# Designing a minibinder for apolipoprotein D

The target is apolipoprotein D from Labrus.

Target sequence: MKAMQVISLTLLCVMAASAQMLRFGKCPKPPVQANFDSSRYVGKWYEIMKLPTQFQKGECGTATYSPKSPGVIGVLNRELLKDGSINFIVGSAKVKHPSEPAKLEVSFTDIPSPPGPYWVLSSDYETHSLVYGCSDFGLFRLEFAWILSREPTMSEETLQSMQSILSAAGVNPEKMVATNQDETYCAPMNQ

Starting binder sequence: SEEKLEEMEEGFEELLRDVEDEEHDLYQFLIRNGFADYTIEEIKEVLRQQYLQTVAEYIEEEAAQ

Backbone model:
Amino acid sequence: MKAMQVISLTLLCVMAASAQMLRFGKCPKPPVQANFDSSRYVGKWYEIMKLPTQFQKGECGTATYSPKSPGVIGVLNRELLKDGSINFIVGSAKVKHPSEPAKLEVSFTDIPSPPGPYWVLSSDYETHSLVYGCSDFGLFRLEFAWILSREPTMSEETLQSMQSILSAAGVNPEKMVATNQDETYCAPMNQ
Amino acid sequence: SEEKLEEMEEGFEELLRDVEDEEHDLYQFLIRNGFADYTIEEIKEVLRQQYLQTVAEYIEEEAAQ
């Protein structure tokens, strides 16, 4: 296969594995976690599944949230790259309207961009969190979704429950991909 | 419908023009969300592939009605 054909085939395979981020129509307004309490949400979360995009380069993804001030959460996202190094991004999440504490906006310190929406659709704080983000751009929307867990695994029952909520919001759960959280492979994250 | 598909194509062409403007909210949103290492032409190719998939889903849904 010629080098150009190999590059094109590889790019096509990457696109086929990527999430359908770009959708026609306006962002949905799904219900969010009632009475969301950010003080119970802090700590470490493991990424279990995500709607993939072109911007995650590693495995073993985690998000660690820390208190900063009322309505403001510190964000540390970490992942293990193929070369064994740990990539991380630092930012903050802020409640946009105090009456809607489950609807946050996230910005990252080293990326000059507007904040992105971070809506907690469902969380029991102790096992799972379902996160959705969506922004309108003309006739289209860009959307993201994550299923997070306090452990590097999640029961099939909980996973199916989270996927049902996503489906009700118009996100096809079959477009989501699993993150590698294998204990042996991800051991470097514990250093 | 054919009229809706034409509207989608025109809207998508505007989306592609918006991504060429580095001060536009769309470009900055994409850079924040994983496209910082991509050229504008690579971003447009990703968006085009996803647009084609979105159009295919629209046609399939309309045919199922």

Every structure here, and every gain, loss or tie in binding, is computed rather than measured.

## Arg32Asn + Asn33Ser + Gly34Ser

The predicted interaction of the Arg32Asn + Asn33Ser + Gly34Ser mutant loses strength against the starting design, our first template. At the end of binder helix 2, Arg32 hydrogen-bonds to the backbone of target Val106, and Asn33 rests against target Phe55 and Phe144. Asn32 gives up that bond and lies against target Ile111, Pro112 and Ser113, while Ser33 finds no lasting partner, and the binder shifts. The shorter side chains probably lack the reach.

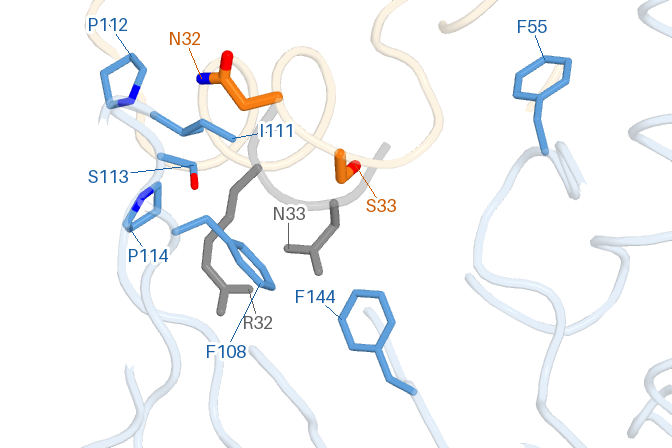
Arg32Asn + Asn33Ser, with old side chains in gray, new ones in orange and target residues, including Phe55, Phe108 and Phe144, in blue. Only one of the repeated predictions is pictured each time, with dashes for its possible hydrogen bonds; the text counts only contacts that most of the models share.

## Leu15Met + Arg32Gln + Asn33Arg

Grafting Leu15Met + Arg32Gln + Asn33Arg onto the template improves its predicted grip on the target. In helix 1, Met15 keeps the contact with target Leu22 and adds Phe140, as suits a flexible hydrophobic side chain. Gln32 preserves the bond to target Val106 and adds one to the Gly116 backbone. Arg33 stays against target Phe144 and bonds to the Pro117 backbone. Long polar side chains seem well suited to reaching this backbone, though no single mutation can take the credit. All three enter the template.

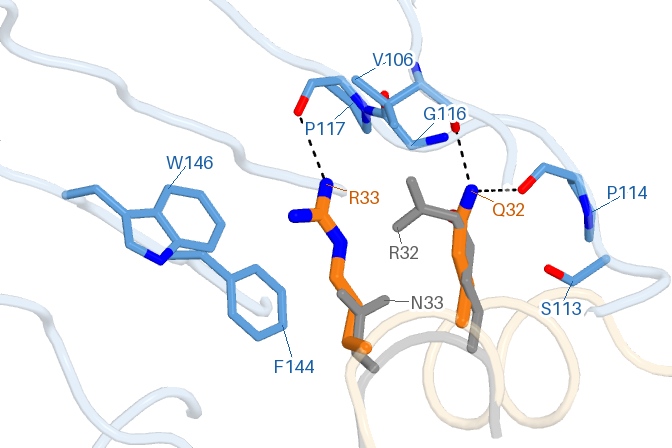
Arg32Gln + Asn33Arg with target Val106, Gly116, Pro117 and Phe144.

## Gln28Leu + Thr54Val

Under Gln28Leu + Thr54Val, predicted affinity goes up. Leu28, in helix 2, meets target Ser113 and Pro114 just as glutamine does. In helix 3, Thr54 hydrogen-bonds to target Gln20 and the Leu22 backbone, whereas Val54 simply nestles against target Leu22 and Phe24. Valine swaps a hydroxyl for a methyl at nearly the same size, which may suit these hydrophobic neighbours better. Both mutations are carried forward.

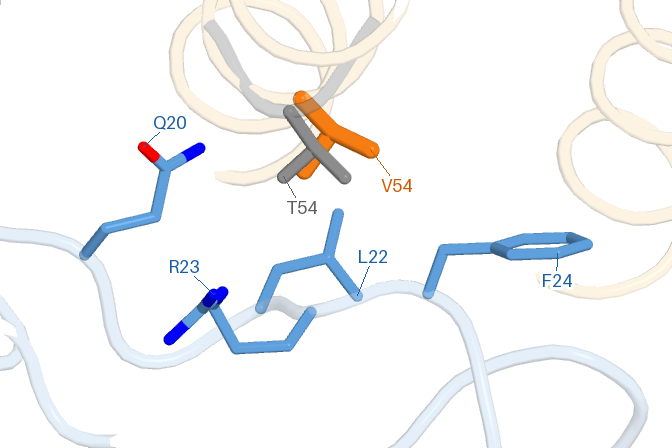
Thr54Val with target Gln20, Leu22, Arg23 and Phe24.

## Arg33Asp + Gly34Asn

The modelled interaction of the Arg33Asp + Gly34Asn mutant is weaker than the template's. Arg33 lies against target Phe144, but the short, acidic Asp33 sits by target Ile89 and Ile111 in a shifted pose. Loop residue Asn34 only grazes target Lys57, and binder Leu28, Leu30 and Ile31 each lose a contact. As with Ser33, leaving target Phe144 may be part of the cost.

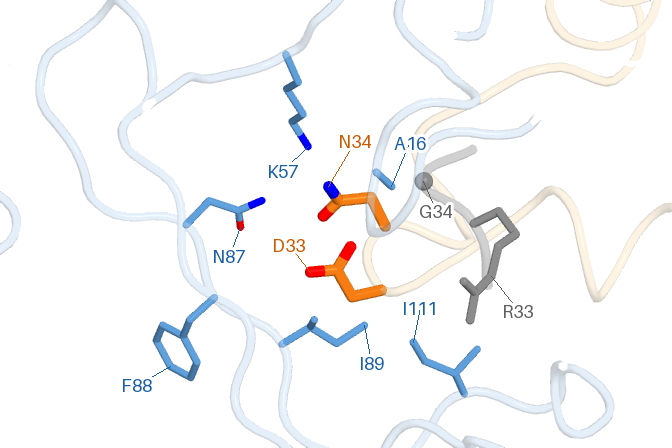
Arg33Asp + Gly34Asn with target Lys57, Ile89 and Ile111, the old binder overlaid on the new pose.

## Leu26Met + Leu30Tyr + Phe35Met

Adding Leu26Met + Leu30Tyr + Phe35Met greatly loosens the template's predicted grip. In helix 2, Met26 gains target Leu142, but Tyr30 loses target Met21. In the following loop, Phe35 covers target Met21, Thr53 and Gln54, whereas Met35 hardly reaches the surface. The binder shifts, and its Gln50 also stops packing against Met21. Losing the cluster around this target methionine is a plausible cause.

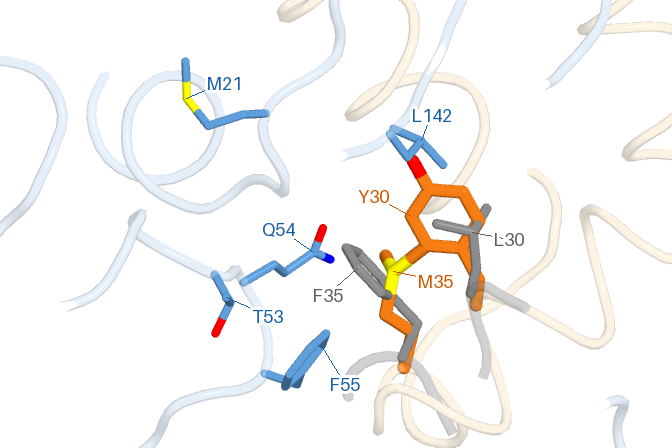
Phe35Met + Leu30Tyr with target Met21, Gln54 and Leu142.

## Glu7Ala + Gln49Glu

Under Glu7Ala + Gln49Glu, computed affinity holds about steady. Trimming Glu7 in helix 1 nearly removes its contact with target Leu139, while position 49 in helix 3 has no stable partner before or after. Neither side chain appears to contribute much, and the template stays as it is.

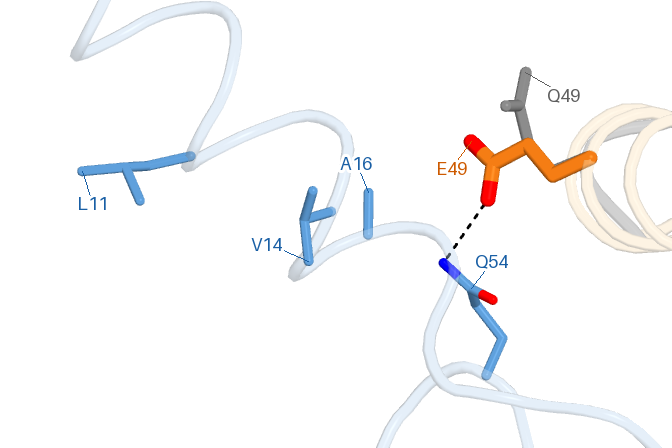
Gln49Glu with target Leu11, Val14, Ala16 and Gln54.

## Lys4Arg + Leu26Tyr

The predicted interaction of the Lys4Arg + Leu26Tyr mutant loses much of the template's strength. Arg4, in helix 1, keeps lysine's contact with target Phe24. Tyr26 stays on target Phe137 and adds a hydrogen bond to the Gly138 backbone. Farther away, however, binder Ile31 loses target Ile111, and binder Phe35 and Tyr38 lose their packing against target Gln54. The larger ring may disturb how helix 2 and the loop settle.

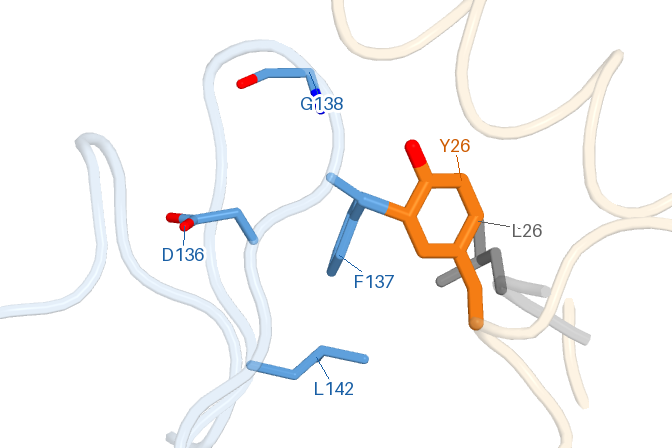
Leu26Tyr with target Phe137, Gly138 and Leu142.

## Phe12Val + Asp25Trp + Gly34Thr

Grafting Phe12Val + Asp25Trp + Gly34Thr onto the template sharply loosens its predicted grip. In the template, Phe12 of helix 1 spans target Leu22 and Phe140, while Asp25 of helix 2 and Gly34 only brush the target. The mutant cannot be placed reliably, so its contacts are unknown. Losing the Phe12 ring could matter, as could the added bulk at the other positions.

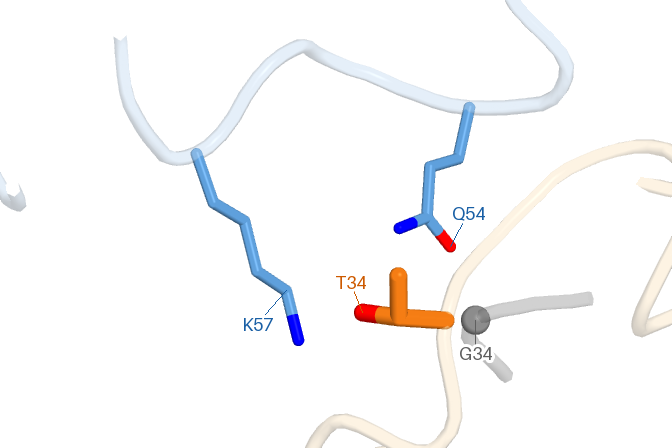
Gly34Thr with target Gln54 and Lys57, the mutant overlaid on the template's pose.

## Gln32Thr + Gln49Met + Gln50Ile

Under Gln32Thr + Gln49Met + Gln50Ile, expected affinity falls steeply. Gln50, in helix 3, hydrogen-bonds to the backbone of target Met21 and Leu22. Isoleucine has no side-chain amide and keeps only the packing against Leu22. Thr32 loses the bond to target Val106, Met49 finds no regular partner, and binder Leu30 and Phe35 leave target Met21. The missing backbone bonds probably matter, though the two sites cannot be weighed separately.

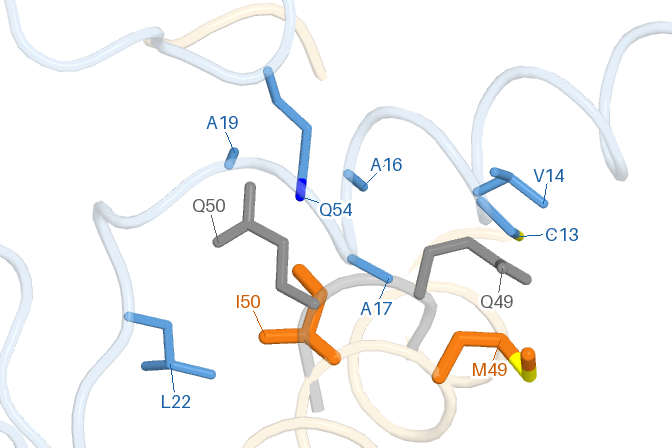
Gln50Ile + Gln49Met with target Ala16, Ala19, Leu22 and Gln54.

## Leu28Tyr + Phe29Asn

The modelled interaction of the Leu28Tyr + Phe29Asn mutant is far weaker than the template's. Phe29, in helix 2, fits against target Ser135, Phe137 and Leu142. Asn29 hydrogen-bonds to that serine but loses the leucine, while Tyr28 trades target Pro114 for Pro112. A small polar group seems a poor substitute for a ring in this largely hydrophobic patch.

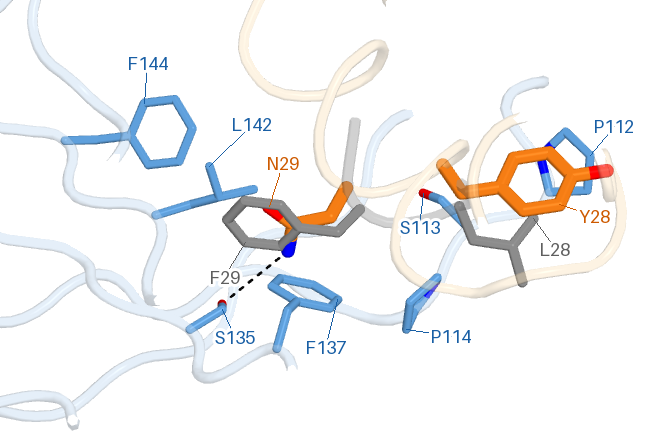
Phe29Asn + Leu28Tyr with target Ser113, Ser135, Phe137 and Leu142.

## Leu52Ala + Gln53Glu

Adding Leu52Ala + Gln53Glu leaves the template's predicted grip essentially unchanged. In helix 3, neither leucine nor alanine at 52 engages the target consistently. Glu53 exchanges a contact with target Gln20 for a salt bridge to Lys175. The cost of stripping water from the charges may offset their attraction. Neither mutation is kept.

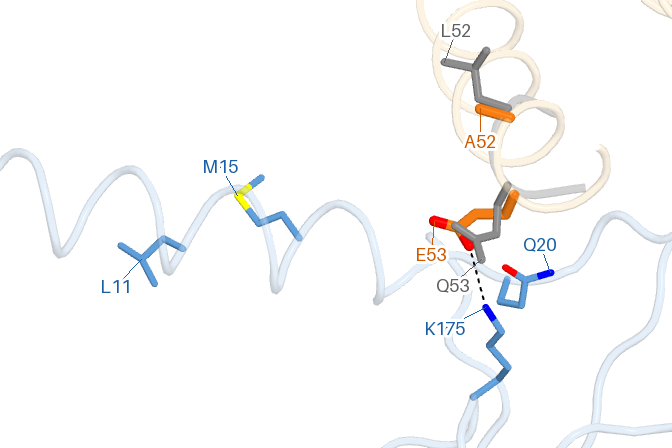
Gln53Glu + Leu52Ala with target Met15, Gln20 and Lys175.

## Gln53Ser + Val54His

Under Gln53Ser + Val54His, predicted affinity drops sharply. Ser53 scarcely reaches target Gln20. His54 leaves target Leu22 for Arg23 and bonds to the Phe24 backbone. Binder Glu57 gains a salt bridge to target Arg23, while binder Tyr38 loses its packing against target Gln54. The new polar contacts apparently fail to replace the close fit of valine.

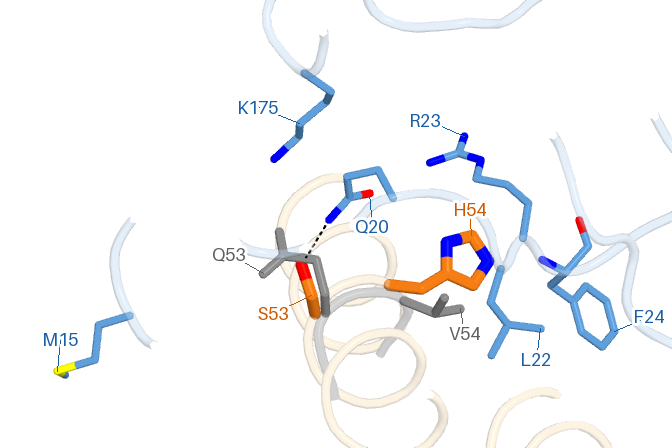
Val54His + Gln53Ser with target Gln20, Leu22, Arg23 and Phe24.

## Leu26Phe + Gln50Tyr

The computed interaction of the Leu26Phe + Gln50Tyr mutant loses a great deal of strength against the template. Phe26 adds target Leu142, and Tyr50 spreads over target Ala16, Ala19, Met21 and Leu22 and bonds to Gln54. Yet the bonds from Gln50 to the target backbone vanish, and binder Leu30 loses target Met21 and Leu142. Both losses also accompany Ile50, which suggests that broader coverage cannot make up for them.

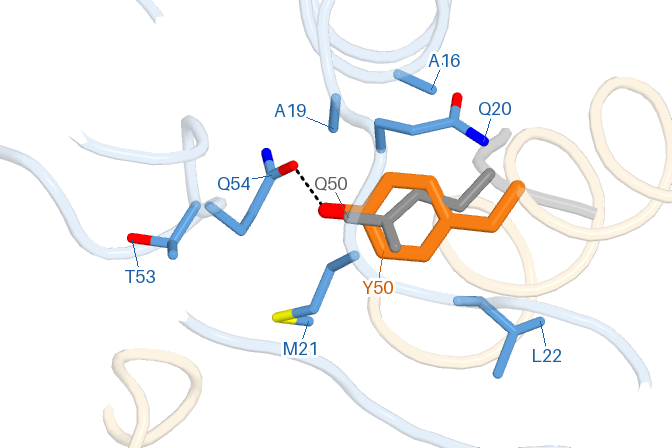
Gln50Tyr with target Ala19, Met21, Leu22 and Gln54.

## Glu9Arg + Asp25Pro

Grafting Glu9Arg + Asp25Pro onto the template improves its predicted grip. Position 9, in helix 1, has no persistent target contact either way, and Pro25, like aspartate, only skims target Phe137. Binder Ile31 gains a contact with target Ser113, but the contacts do not really explain the result. Proline may steady the early part of helix 2. Both mutations join the template.

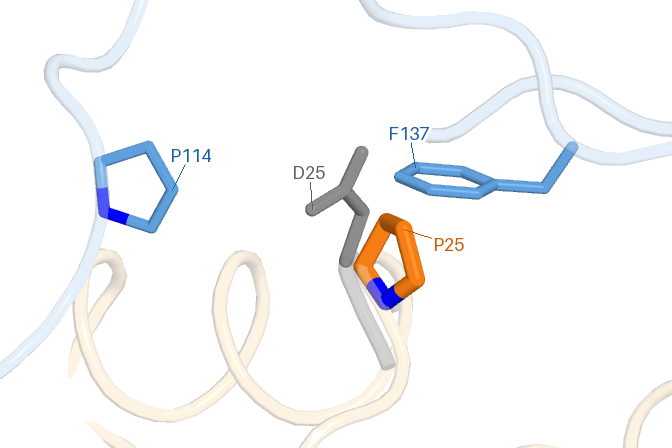
Asp25Pro with target Pro114 and Phe137.

## Phe12Ile + Gln50His + Tyr51Phe

Under Phe12Ile + Gln50His + Tyr51Phe, predicted affinity falls far below the template's. The mutations alter Phe12 and, in helix 3, Tyr51, which both lean on target Phe140, along with the glutamine that bonds to the target backbone. No trustworthy pose emerges, so we can only infer that disturbing these contacts together is costly.

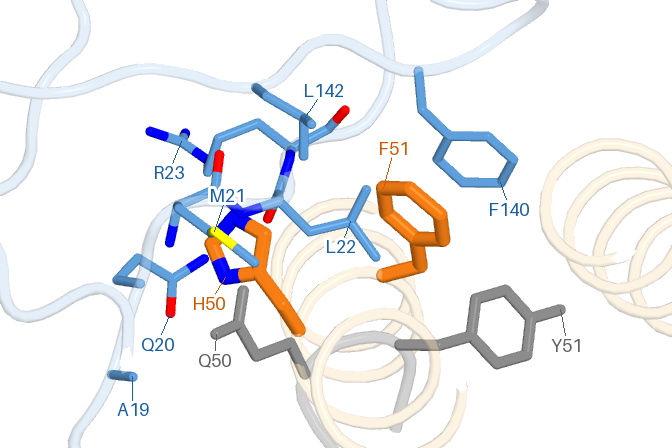
Gln50His + Tyr51Phe with target Met21, Leu22 and Phe140, the mutant overlaid on the template's pose.

## Phe35His + Val54Ile

The predicted interaction of the Phe35His + Val54Ile mutant is much weaker than the template's. His35 leaves target Met21, Thr53 and Gln54 for Ile89. Ile54 keeps target Leu22 but trades Phe24 for Arg23 and Phe140. The binder shifts, and Gln32 loses its bond to target Val106. Either the more polar ring or the extra bulk at 54 could drive the movement.

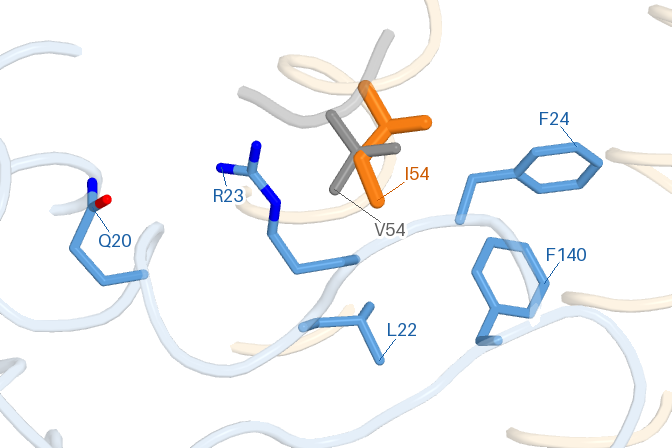
Val54Ile with target Leu22, Arg23, Phe24 and Phe140.

## The final design

The best design carries Glu9Arg + Leu15Met + Asp25Pro + Gln28Leu + Arg32Gln + Asn33Arg + Thr54Val and is predicted to bind far better than the start.

Final sequence: SEEKLEEMREGFEEMLRDVEDEEHPLYLFLIQRGFADYTIEEIKEVLRQQYLQVVAEYIEEEAAQ

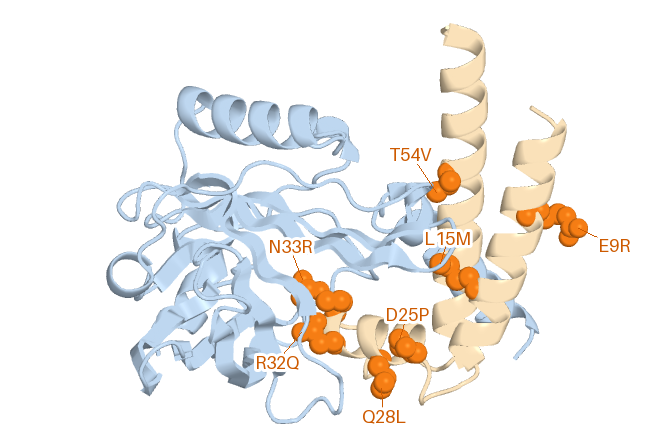
The final complex, with the target in pale blue, the binder in pale orange and side chains that differ from the start as orange spheres.

## What this target wants from a binder

The predictions favor hydrophobic side chains of well-matched size. Binder Phe12, Met15 and Val54 cover the patch formed by target Leu22, Phe24 and Phe140. Binder Leu26, Phe29 and Leu30 cover target Phe137 and Leu142, and the ring of binder Phe35 lies on target Met21 and Gln54.

They also favor polar side chains long enough to reach the target's backbone: glutamine at 50 for Met21 and Leu22, and glutamine at 32 for Val106. Arginine at 33 maintains contact with target Phe144. Binder positions 7, 49, 52 and 53 appear more tolerant.

Because the mutations come in groups, advice on single positions is an inference. The predictions argue against short side chains at 32 and 33, aromatic rings at 26, anything larger than valine at 54, and replacing Gly34, Gln50 or the phenylalanines at 12, 29 and 35. Above all, they disfavor gaining a new contact at the expense of these packing clusters and backbone bonds.